The starting design is a nanobody (VHH) of 122 residues, directed against a YdhG-like domain-containing protein from Bacillota. All structures and binding outcomes described here come from computation, and none has been measured.

Target sequence: MEQHIETYIKECPLEVQARLIEVHTLIEAIAKDATQCISWGMPTFKMGENLVHYAHNKHHLGLYPGSEAIVFFEDRLNDYKHSKGAIQFPYAKELPVQLIQDIVHYRVESVTANKKAR

Starting nanobody: QVQLQESGGGLVQPGGSLRLSCSASGSIEGFLYVGWYRQALGKQRELVANIIKGFSPGYIDSVKGRFTISRDNAKNMVYLQMNSLKPEDTAVYFCNAFEIDIGRRLKIYYYWGQGTQVTVSS

Predicted starting complex, target first:
């Protein structure tokens, strides 16, 4: 885990740090070649370009996988509040591990395809 | 696949001490997270203390300086040393952990004990 992300998590409320570690570790395991940083004040994974961000919010973890991913996964987001750029995962609900994995896999494939098209 | 079993609860006077133990049926070395939670009668379960792998132990404000969480990977044990106990510490205490299996498929395994009662009463 990148040091600035570790600091971000340590500064979050103790009660939510476990959920942030779960999400970080899931993304890290899928995006093995991604670099990690803070961007836009959020933990960020990059593969040449931004892959995904996540952030603590008062009552939910926010995932920011890009608008194309949200459109692509729309039919699987019915149980979650979402916008053009963000998905809300309430702390009170079980983390949807398979959905998050599929979103991150989609982003990795999308970013790789964009590099080939350049 | 891992089972957690709490022990060491009981009745104690205010100002007293108890040591809670959490025995795991398998290796805890892979646990990313160990935590103690408590649930008082009629209330929601709340975090008390935790250890996140690579982080120093964390405590809620009401127990800070009185409680100490530790883990012993060699013995597959998690502990909560509770000192200077107060009536408001009365609750069922639960051991919790999770790990991520990155072997053949990526999965999070969550483990909970059945709880041990702690009663602080004069």
């Amino acid at each position: 885990m990148e040091q600035h992300i570790e600091t971000y998590i340590k500064e979050c409320p103790l009660e939510v740090q476990a959920r942030l570690i779960e999400v970080h570790t899931l993304i890290e395991a899928i995006a093995k070649d991604a670099t990690q940083c803070i961007s836009w004040g959020m933990p960020t994974f990059k593969m040449g370009e931004n892959l995904v961000h996540y952030a603590h919010n008062k009552h939910h973890l926010g995932l920011y996988p890009g608008s194309e991913a949200i459109v692509f996964f729309e039919d699987r987001l019915n149980d979650y509040k979402h916008s053009k750029g963000a998905i809300q995962f309430p702390y009170a609900k079980e983390l949807p591990v398979q959905l998050i994995q599929d979103i991150v896999h989609y982003r990795v494939e999308s970013v790789t395809a964009n590099k080939k098209a350049r | 696949q891992v089972q957690l079993q709490e022990s060491g609860g009981g009745l104690v006077q205010p100002g007293g001490s108890l040591r809670l133990s959490c025995s795991a049926s398998g290796s805890i070395e892979g646990f990313l997270y160990v935590g103690w939670y408590r649930q008082a009668l009629g209330k929601q379960r709340e975090l008390v203390a935790n250890i996140i792998k690579g982080f120093s132990p964390g405590y809620i404000d009401s127990v800070k300086g009185r409680f100490t969480i530790s883990r012993d990977n060699a013995k597959n044990m998690v502990y909560l040393q509770m000192n200077s106990l107060k009536p408001e510490d009365t609750a069922v205490y639960f051991c919790n952990a999770f790990e991520i299996d990155i072997g053949r498929r990526l999965k999070i395994y969550y483990y909970w004990g059945q709880g041990t009662q702690v009663t602080v009463s004069s």

Residues are numbered sequentially along each chain, not by an antibody scheme. The nanobody lies across a helical face of the target. Its CDR2 (N50, I52, F55) and framework L47 cover the target's stretch from E6 to I21, while CDR1 (L32, Y33) meets A18 and T25. CDR3 (F98, I100, L106, I108, Y110) runs from the target's A18 to I30 and reaches V97 and Q101. Each round alters the parent sequence, meaning the best design so far.

## Round 1: position 106

In CDR3, L106 lies against the target's L26, A29, I30 and Q101, with a backbone hydrogen bond to Q101. The predicted consequence of L106->H is that binding worsens.

Histidine keeps the backbone bond and A29 but loses L26 and I30, although the binder's I100 now reaches L26. A polar ring probably suits this hydrophobic patch less well than leucine does. The parent sequence stays.

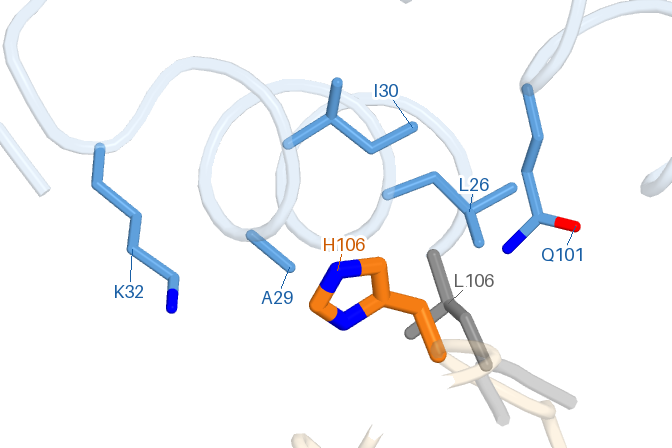
L106->H beside target L26, A29, I30 and Q101, with the old side chain in gray, the new one in orange and target residues in blue. In every panel, a dashed line is a polar contact in that particular model; the description keeps to bonds found in a majority of the models.

## Round 2: positions 32, 98, 102 and 108

This round makes L32->K/F98->L/I102->L/I108->D. In the parent, L32 touches the target's T25, F98 covers A18 and E22, I102 grazes A29, and I108 meets E22, L26 and V97. The computed outcome is a large loss of binding.

The variant cannot be placed reliably on the target. An aspartate near the target's acidic E22 is one plausible problem, but no single change can be blamed, and all are discarded.

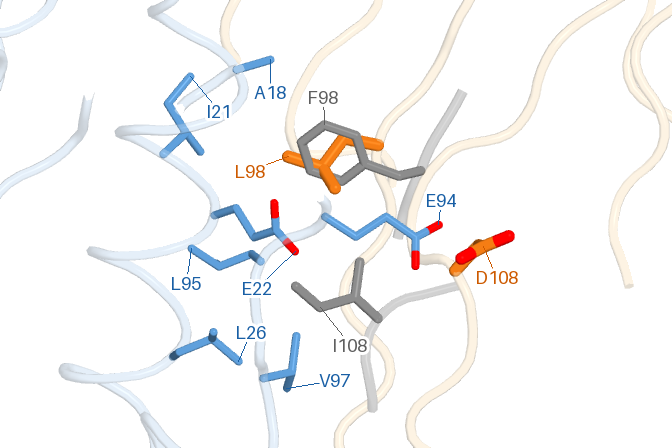
F98->L and I108->D, with target residues including A18, E22, L26 and V97.

## Round 3: positions 50, 58, 59 and 110

Next comes N50->W/G58->S/Y59->H/Y110->W. In CDR2, N50 rests on the target's L14, which G58 and Y59 only brush, while Y110 in CDR3 lies against E22 and hydrogen-bonds to it. The variant's predicted binding is far weaker than the parent's.

No dependable binding arrangement emerges. The tryptophans may be too bulky, though their effects cannot be separated from those of the other changes. None is kept.

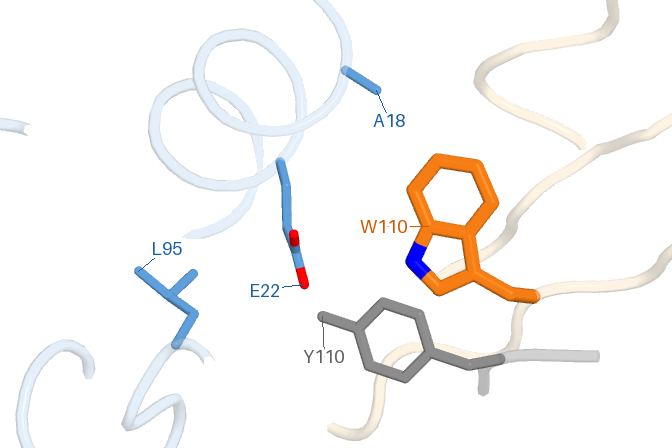
Y110->W with target A18, E22 and L95.

## Round 4: position 58

G58->R puts a long, positive side chain where glycine only skims the target's L14. The expectation is that it weakens binding greatly.

The model no longer settles on a position for the nanobody. Possibly there is little room here, or the nearby target K10 repels the arginine. Glycine stays.

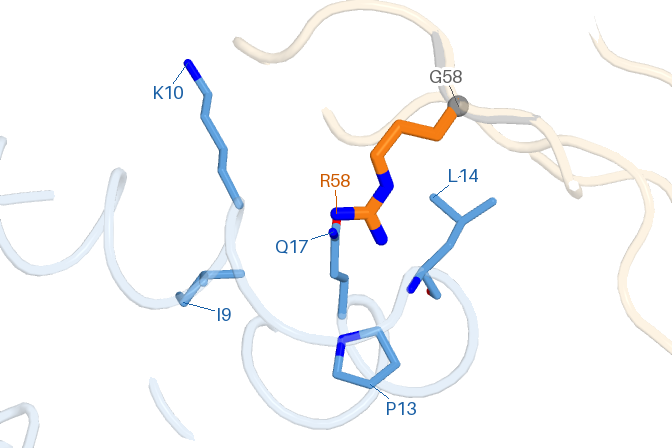
G58->R, laid onto the earlier design's pose, with target residues including K10, L14 and Q17.

## Round 5: position 55

F55->Y adds a hydroxyl to the CDR2 ring that contacts the target's E6, I9, K10 and I21. In the prediction, binding is severely impaired.

Tyrosine touches only the target's M1 and E6, although the binder's S56 gains a backbone hydrogen bond to K10. A hydroxyl on a rigid ring may be hard to accommodate near the hydrophobic I9 and I21. The change is dropped.

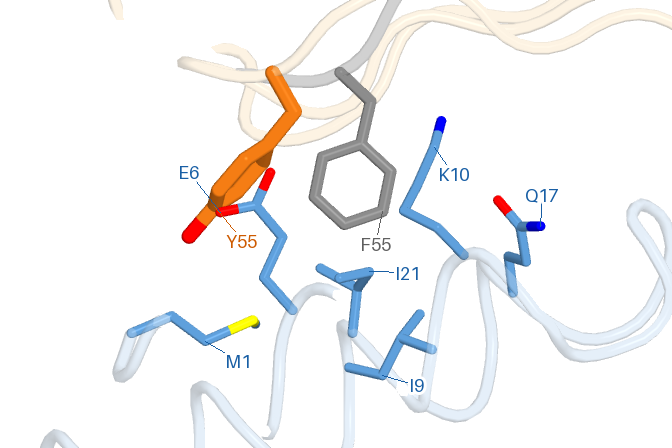
F55->Y with target M1, E6, I9, K10 and I21.

## Round 6: position 110

Y110->L replaces the tyrosine that both lies against and hydrogen-bonds to the target's E22. Modelled binding comes out far weaker than for the parent sequence.

No trustworthy complex is found. Leucine cannot donate a hydrogen bond to a carboxylate, which may account for part of the loss. The parent is retained.

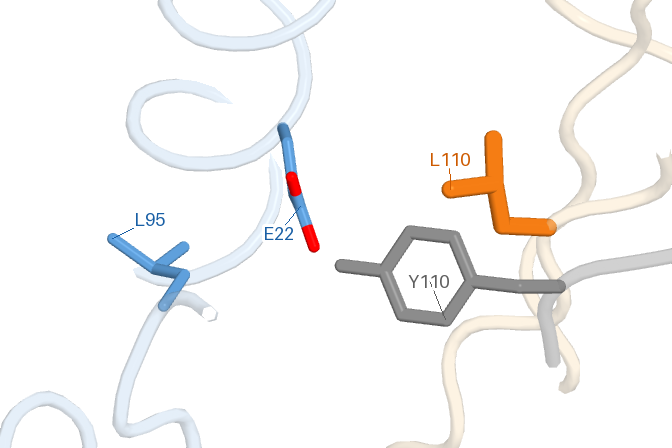
Y110->L with target E22 and L95.

## Round 7: position 98

F98 in CDR3 covers the target's A18 and E22. For F98->Y, the prediction is that binding worsens.

Tyrosine keeps both contacts and adds a hydrogen bond to the backbone of A18. However, the binder's I108 loses the target's L26, and Y110 no longer lies closely against E22. The new bond seems to come at the cost of neighboring CDR3 packing, and phenylalanine stays.

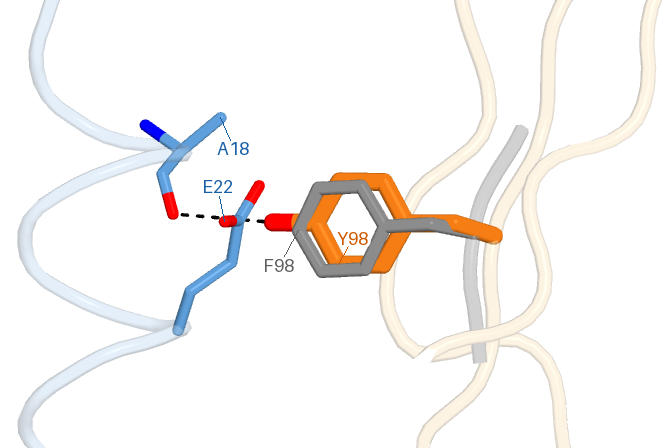
F98->Y with target A18 and E22.

## Round 8: position 33

Y33->F removes the hydroxyl from the CDR1 ring that rests on the target's A18. The computed outcome is a gain in binding.

Phenylalanine still covers A18. Elsewhere, the binder's N50 gains a hydrogen bond to the target's Q17, while L47 loses E15 and I108 loses L26. The hydroxyl had no bonding partner on the target, so removing it may let the interface settle a little differently. This variant becomes the parent sequence.

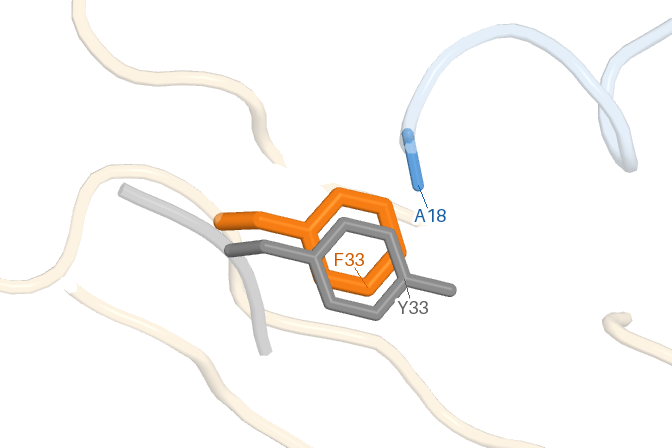
Y33->F with target A18.

## Round 9: position 32

L32->V shortens a CDR1 side chain that, in the new parent, touches the target's I21 and T25. Its predicted binding is weaker than the parent's.

Valine loses T25 and only just reaches I21. The binder's F98 picks up I21 and I108 regains L26, but apparently without making up the difference. In this setting valine seems too short, and the change is not adopted.

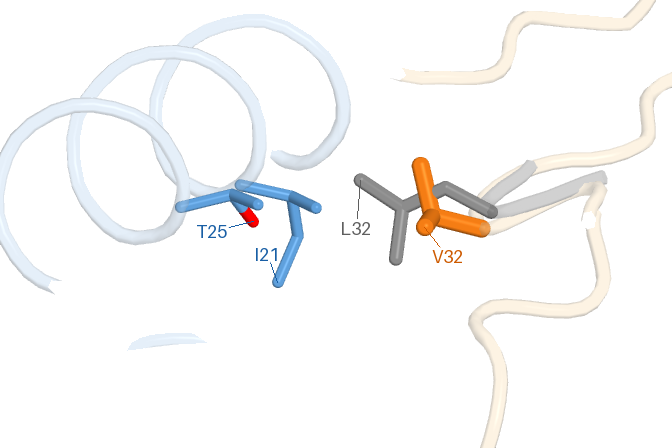
L32->V with target I21 and T25.

## Round 10: position 55

F55 now contacts the target's M1, E6, I9, K10 and I21. F55->M, which exchanges the ring for a flexible nonpolar chain, is expected to strengthen binding.

Methionine keeps M1, E6 and K10 but gives up I9 and I21, so the contacts alone do not explain the gain. Tyrosine also lost I9 and I21, which suggests that their loss was not its whole problem. A pliable chain may simply fit better along the target's long side chains. M55 is carried forward.

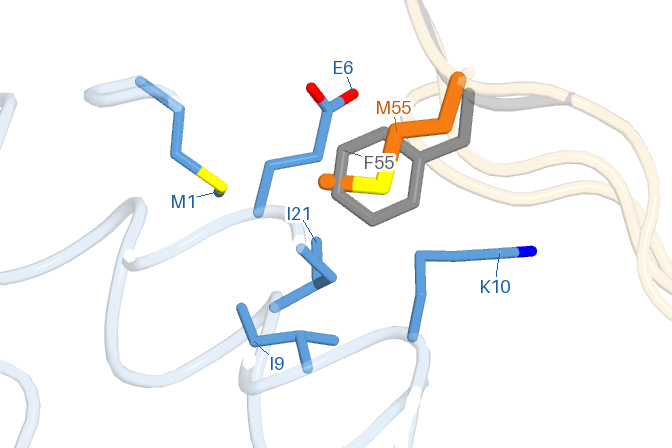
F55->M with target M1, E6, I9, K10 and I21.

## Round 11: position 56

S56->E alters a CDR2 residue whose backbone hydrogen-bonds to the target's K10. Predicted binding is essentially unchanged.

The backbone bond persists, and the glutamate forms no salt bridge with the lysine. A main-chain contact is plausibly indifferent to this swap. The parent keeps serine.

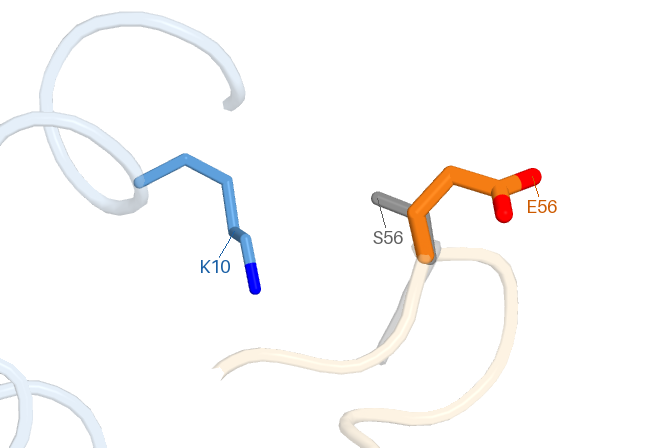
S56->E with target K10.

## Round 12: position 58

G58->E introduces an acid where glycine lightly touches the target's K10 and L14. Computed binding comes out far weaker than for the parent sequence.

The glutamate lies against both residues and makes a salt bridge with K10, and the binder's S56 gains a hydrogen bond to that lysine. Meanwhile, the binder's N50 loses L14. Since arginine also fared badly, charge is unlikely to be the main issue: the site probably needs glycine's small size or backbone freedom. G58 remains.

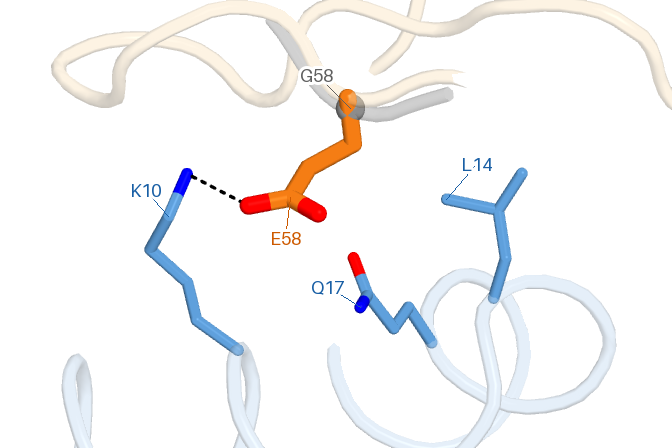
G58->E with target K10, L14 and Q17.

## Round 13: position 110

Y110->F removes only the hydroxyl from the ring that lies against the target's E22 and hydrogen-bonds to it. The predicted consequence is that binding worsens.

The ring still touches E22, but the hydrogen bond is gone. Unlike the hydroxyl at position 33, this one has a partner on the target and appears to contribute. Tyrosine is kept.

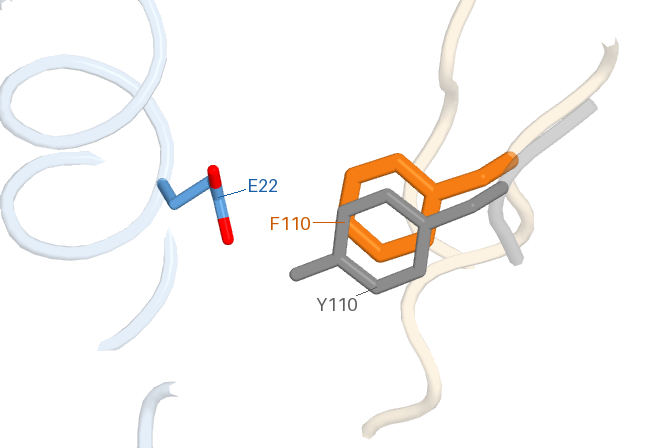
Y110->F with target E22.

## Round 14: position 110

Y110->S keeps a hydroxyl but removes the ring through which tyrosine reaches the target's E22. The modelled outcome is a loss of binding.

Serine makes no lasting contact with the target, presumably because it is too short. The contacts do not explain why leucine, tried on an earlier parent, fared worse still. The parent is unchanged.

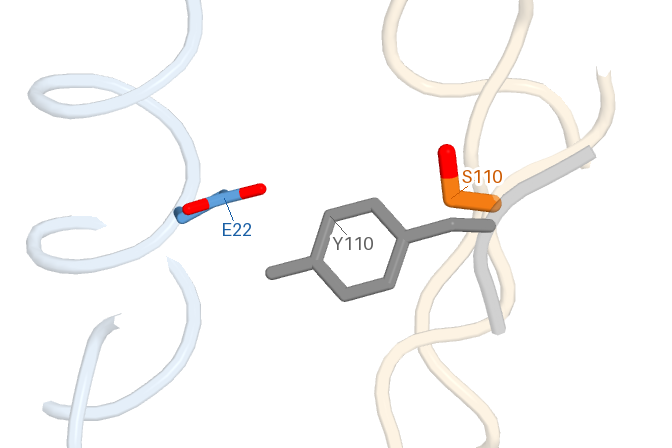
Y110->S with target E22.

## Round 15: position 32

L32->I moves the branch point of the side chain touching the target's I21 and T25. Predicted binding is on par with that of the parent sequence.

Isoleucine preserves both contacts. Together with round 9, this suggests that reach matters more here than branching. With nothing gained, leucine stays.

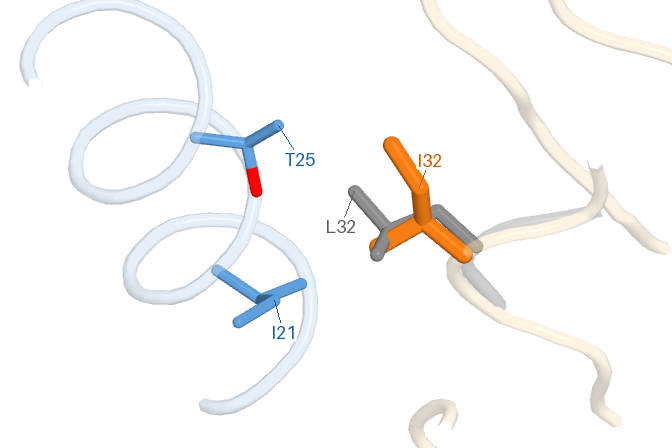
L32->I with target I21 and T25.

## Round 16: position 110

Y110->R places a positive side chain where tyrosine contacts and hydrogen-bonds to the target's E22. The expectation is that it leaves binding about the same.

Arginine forms a salt bridge with E22 in place of tyrosine's interactions. The common requirement seems to be a hydrogen-bond donor long enough to reach the carboxylate, which leucine, phenylalanine and serine do not supply. The parent retains Y110.

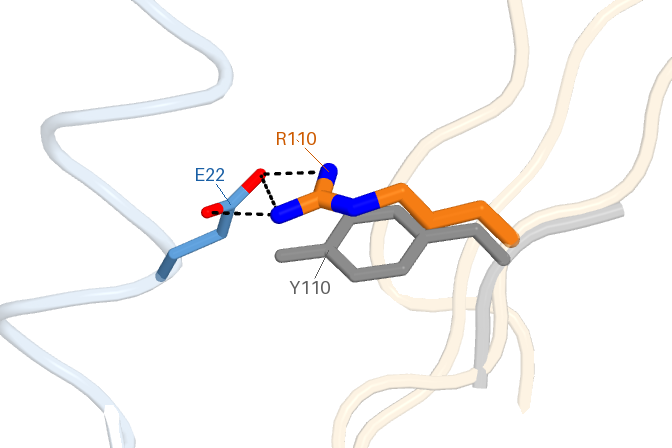
Y110->R with target E22.

## Round 17: positions 32, 33, 102 and 108

This round makes L32->V/F33->Y/I102->G/I108->T. In the parent, L32 touches the target's I21 and T25, F33 covers A18, I102 has no persistent contact, and I108 meets E22 and V97. In the prediction, binding is improved.

T108 gives up V97 but stays against E22 and hydrogen-bonds to it, and the binder's I100 now touches E22 as well. V32 reaches both I21 and T25, Y33 spans A18 and I21, and G102 remains off the target.

The added bond to E22 is an attractive explanation, but no variant isolates it. Valine at 32 and tyrosine at 33 each did worse than their alternatives in earlier comparisons, so their value seems to depend on context. The whole set passes into the parent sequence.

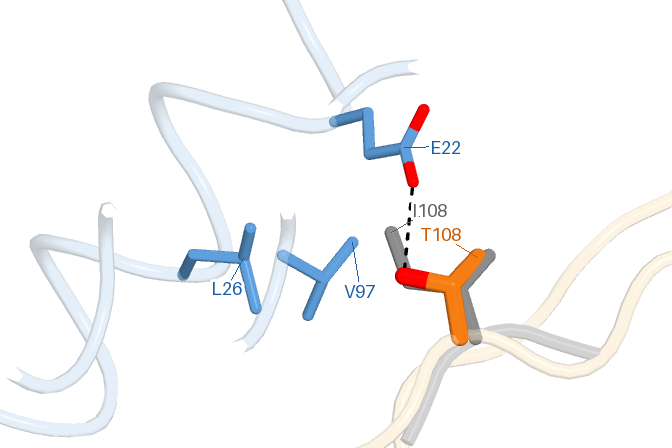
I108->T with target E22, L26 and V97.

## Round 18: positions 54, 56, 59 and 110

The changes are G54->E/S56->V/Y59->T/Y110->I. G54 and Y59 graze the target's E6 and L14 respectively, the backbone of S56 bonds to K10, and Y110 contacts and bonds to E22. Modelled binding comes out far weaker than for the parent.

The nanobody's placement becomes uncertain. Losing the donor at 110 fits earlier results, and an acid beside the target's E6 could be repelled, but the causes cannot be separated. The set is discarded.

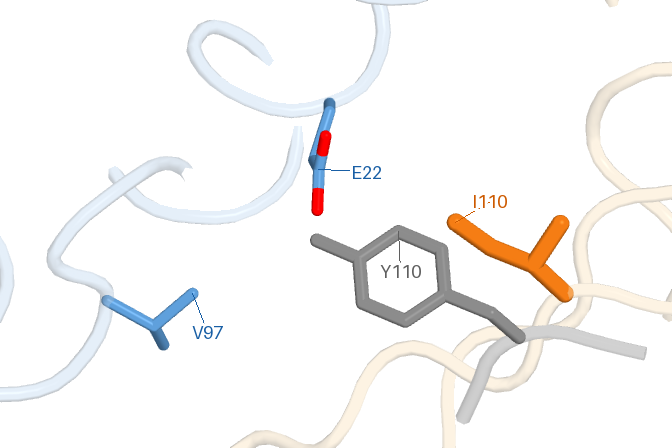
Y110->I with target E22 and V97.

## Round 19: position 100

I100 in CDR3 lies across the target's E22, T25 and L26. With I100->Q, predicted binding worsens.

Glutamine keeps T25 and L26 but leaves E22. The binder's T108 also loses its contact and hydrogen bond with E22, and L106 loses L26, while I52 gains Q17 and F98 gains I21. Isoleucine probably helps hold its CDR3 neighbors against the helix, and it is retained.

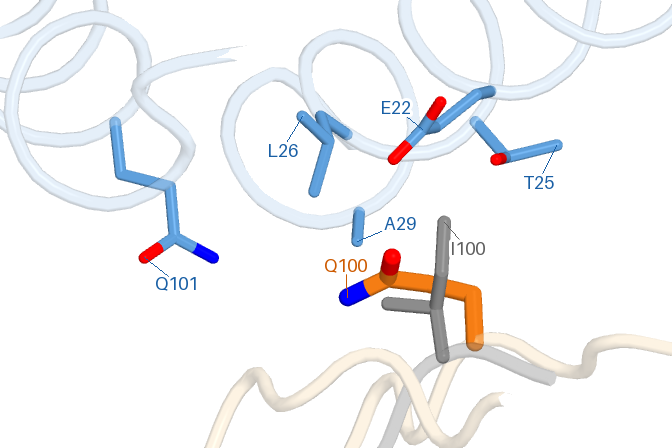
I100->Q with target residues including E22, T25 and L26.

## What the target asks of a binder

The best design is that of round 17, which is predicted to bind far better than the start. It differs from the start by L32->V/F55->M/I102->G/I108->T, position 33 having returned to tyrosine.

Final nanobody: QVQLQESGGGLVQPGGSLRLSCSASGSIEGFVYVGWYRQALGKQRELVANIIKGMSPGYIDSVKGRFTISRDNAKNMVYLQMNSLKPEDTAVYFCNAFEIDGGRRLKTYYYWGQGTQVTVSS

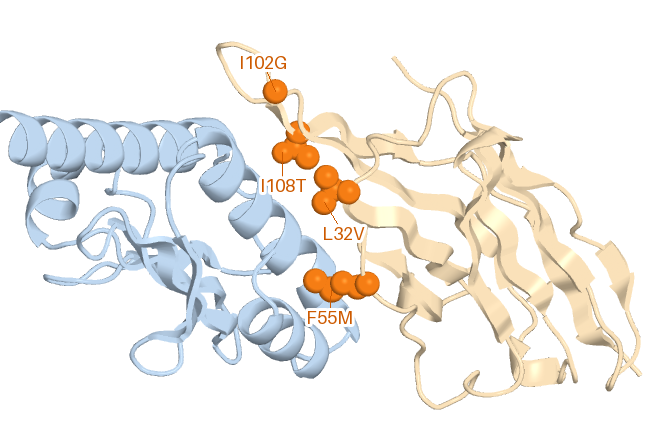
The final complex, with the target in pale blue, the binder in pale orange and the side chains that differ from the start as orange spheres.

The predictions favor a largely nonpolar surface along the target's helices, with polar groups aimed at E22. Binder position 110 needs a long donor, tyrosine or arginine, and T108 supplies a further bond in the best design. Around these, F98 covers the target's A18 and E22, I100 spans E22, T25 and L26, and L106 covers L26 and I30 while its backbone bonds to Q101.

In CDR1, the models favor an aliphatic residue at 32 that reaches the target's I21 and T25, and an aromatic ring at 33 over A18, with the exact choices depending on context. In CDR2, they favor methionine at 55 against the target's M1, E6 and K10, and glycine at 58. The binder's L47 and N50 cover L14, I52 meets I21, N50 bonds to Q17, and the backbone of S56 bonds to K10.

The changes to avoid, on these predictions, are polar replacements at 100 and 106, tyrosine at 55 or 98, long charged side chains at 58, and short or nonpolar residues at 110. A new hydrogen bond or salt bridge is not enough in itself: at both 98 and 58, one appears while neighboring packing is lost and predicted binding falls.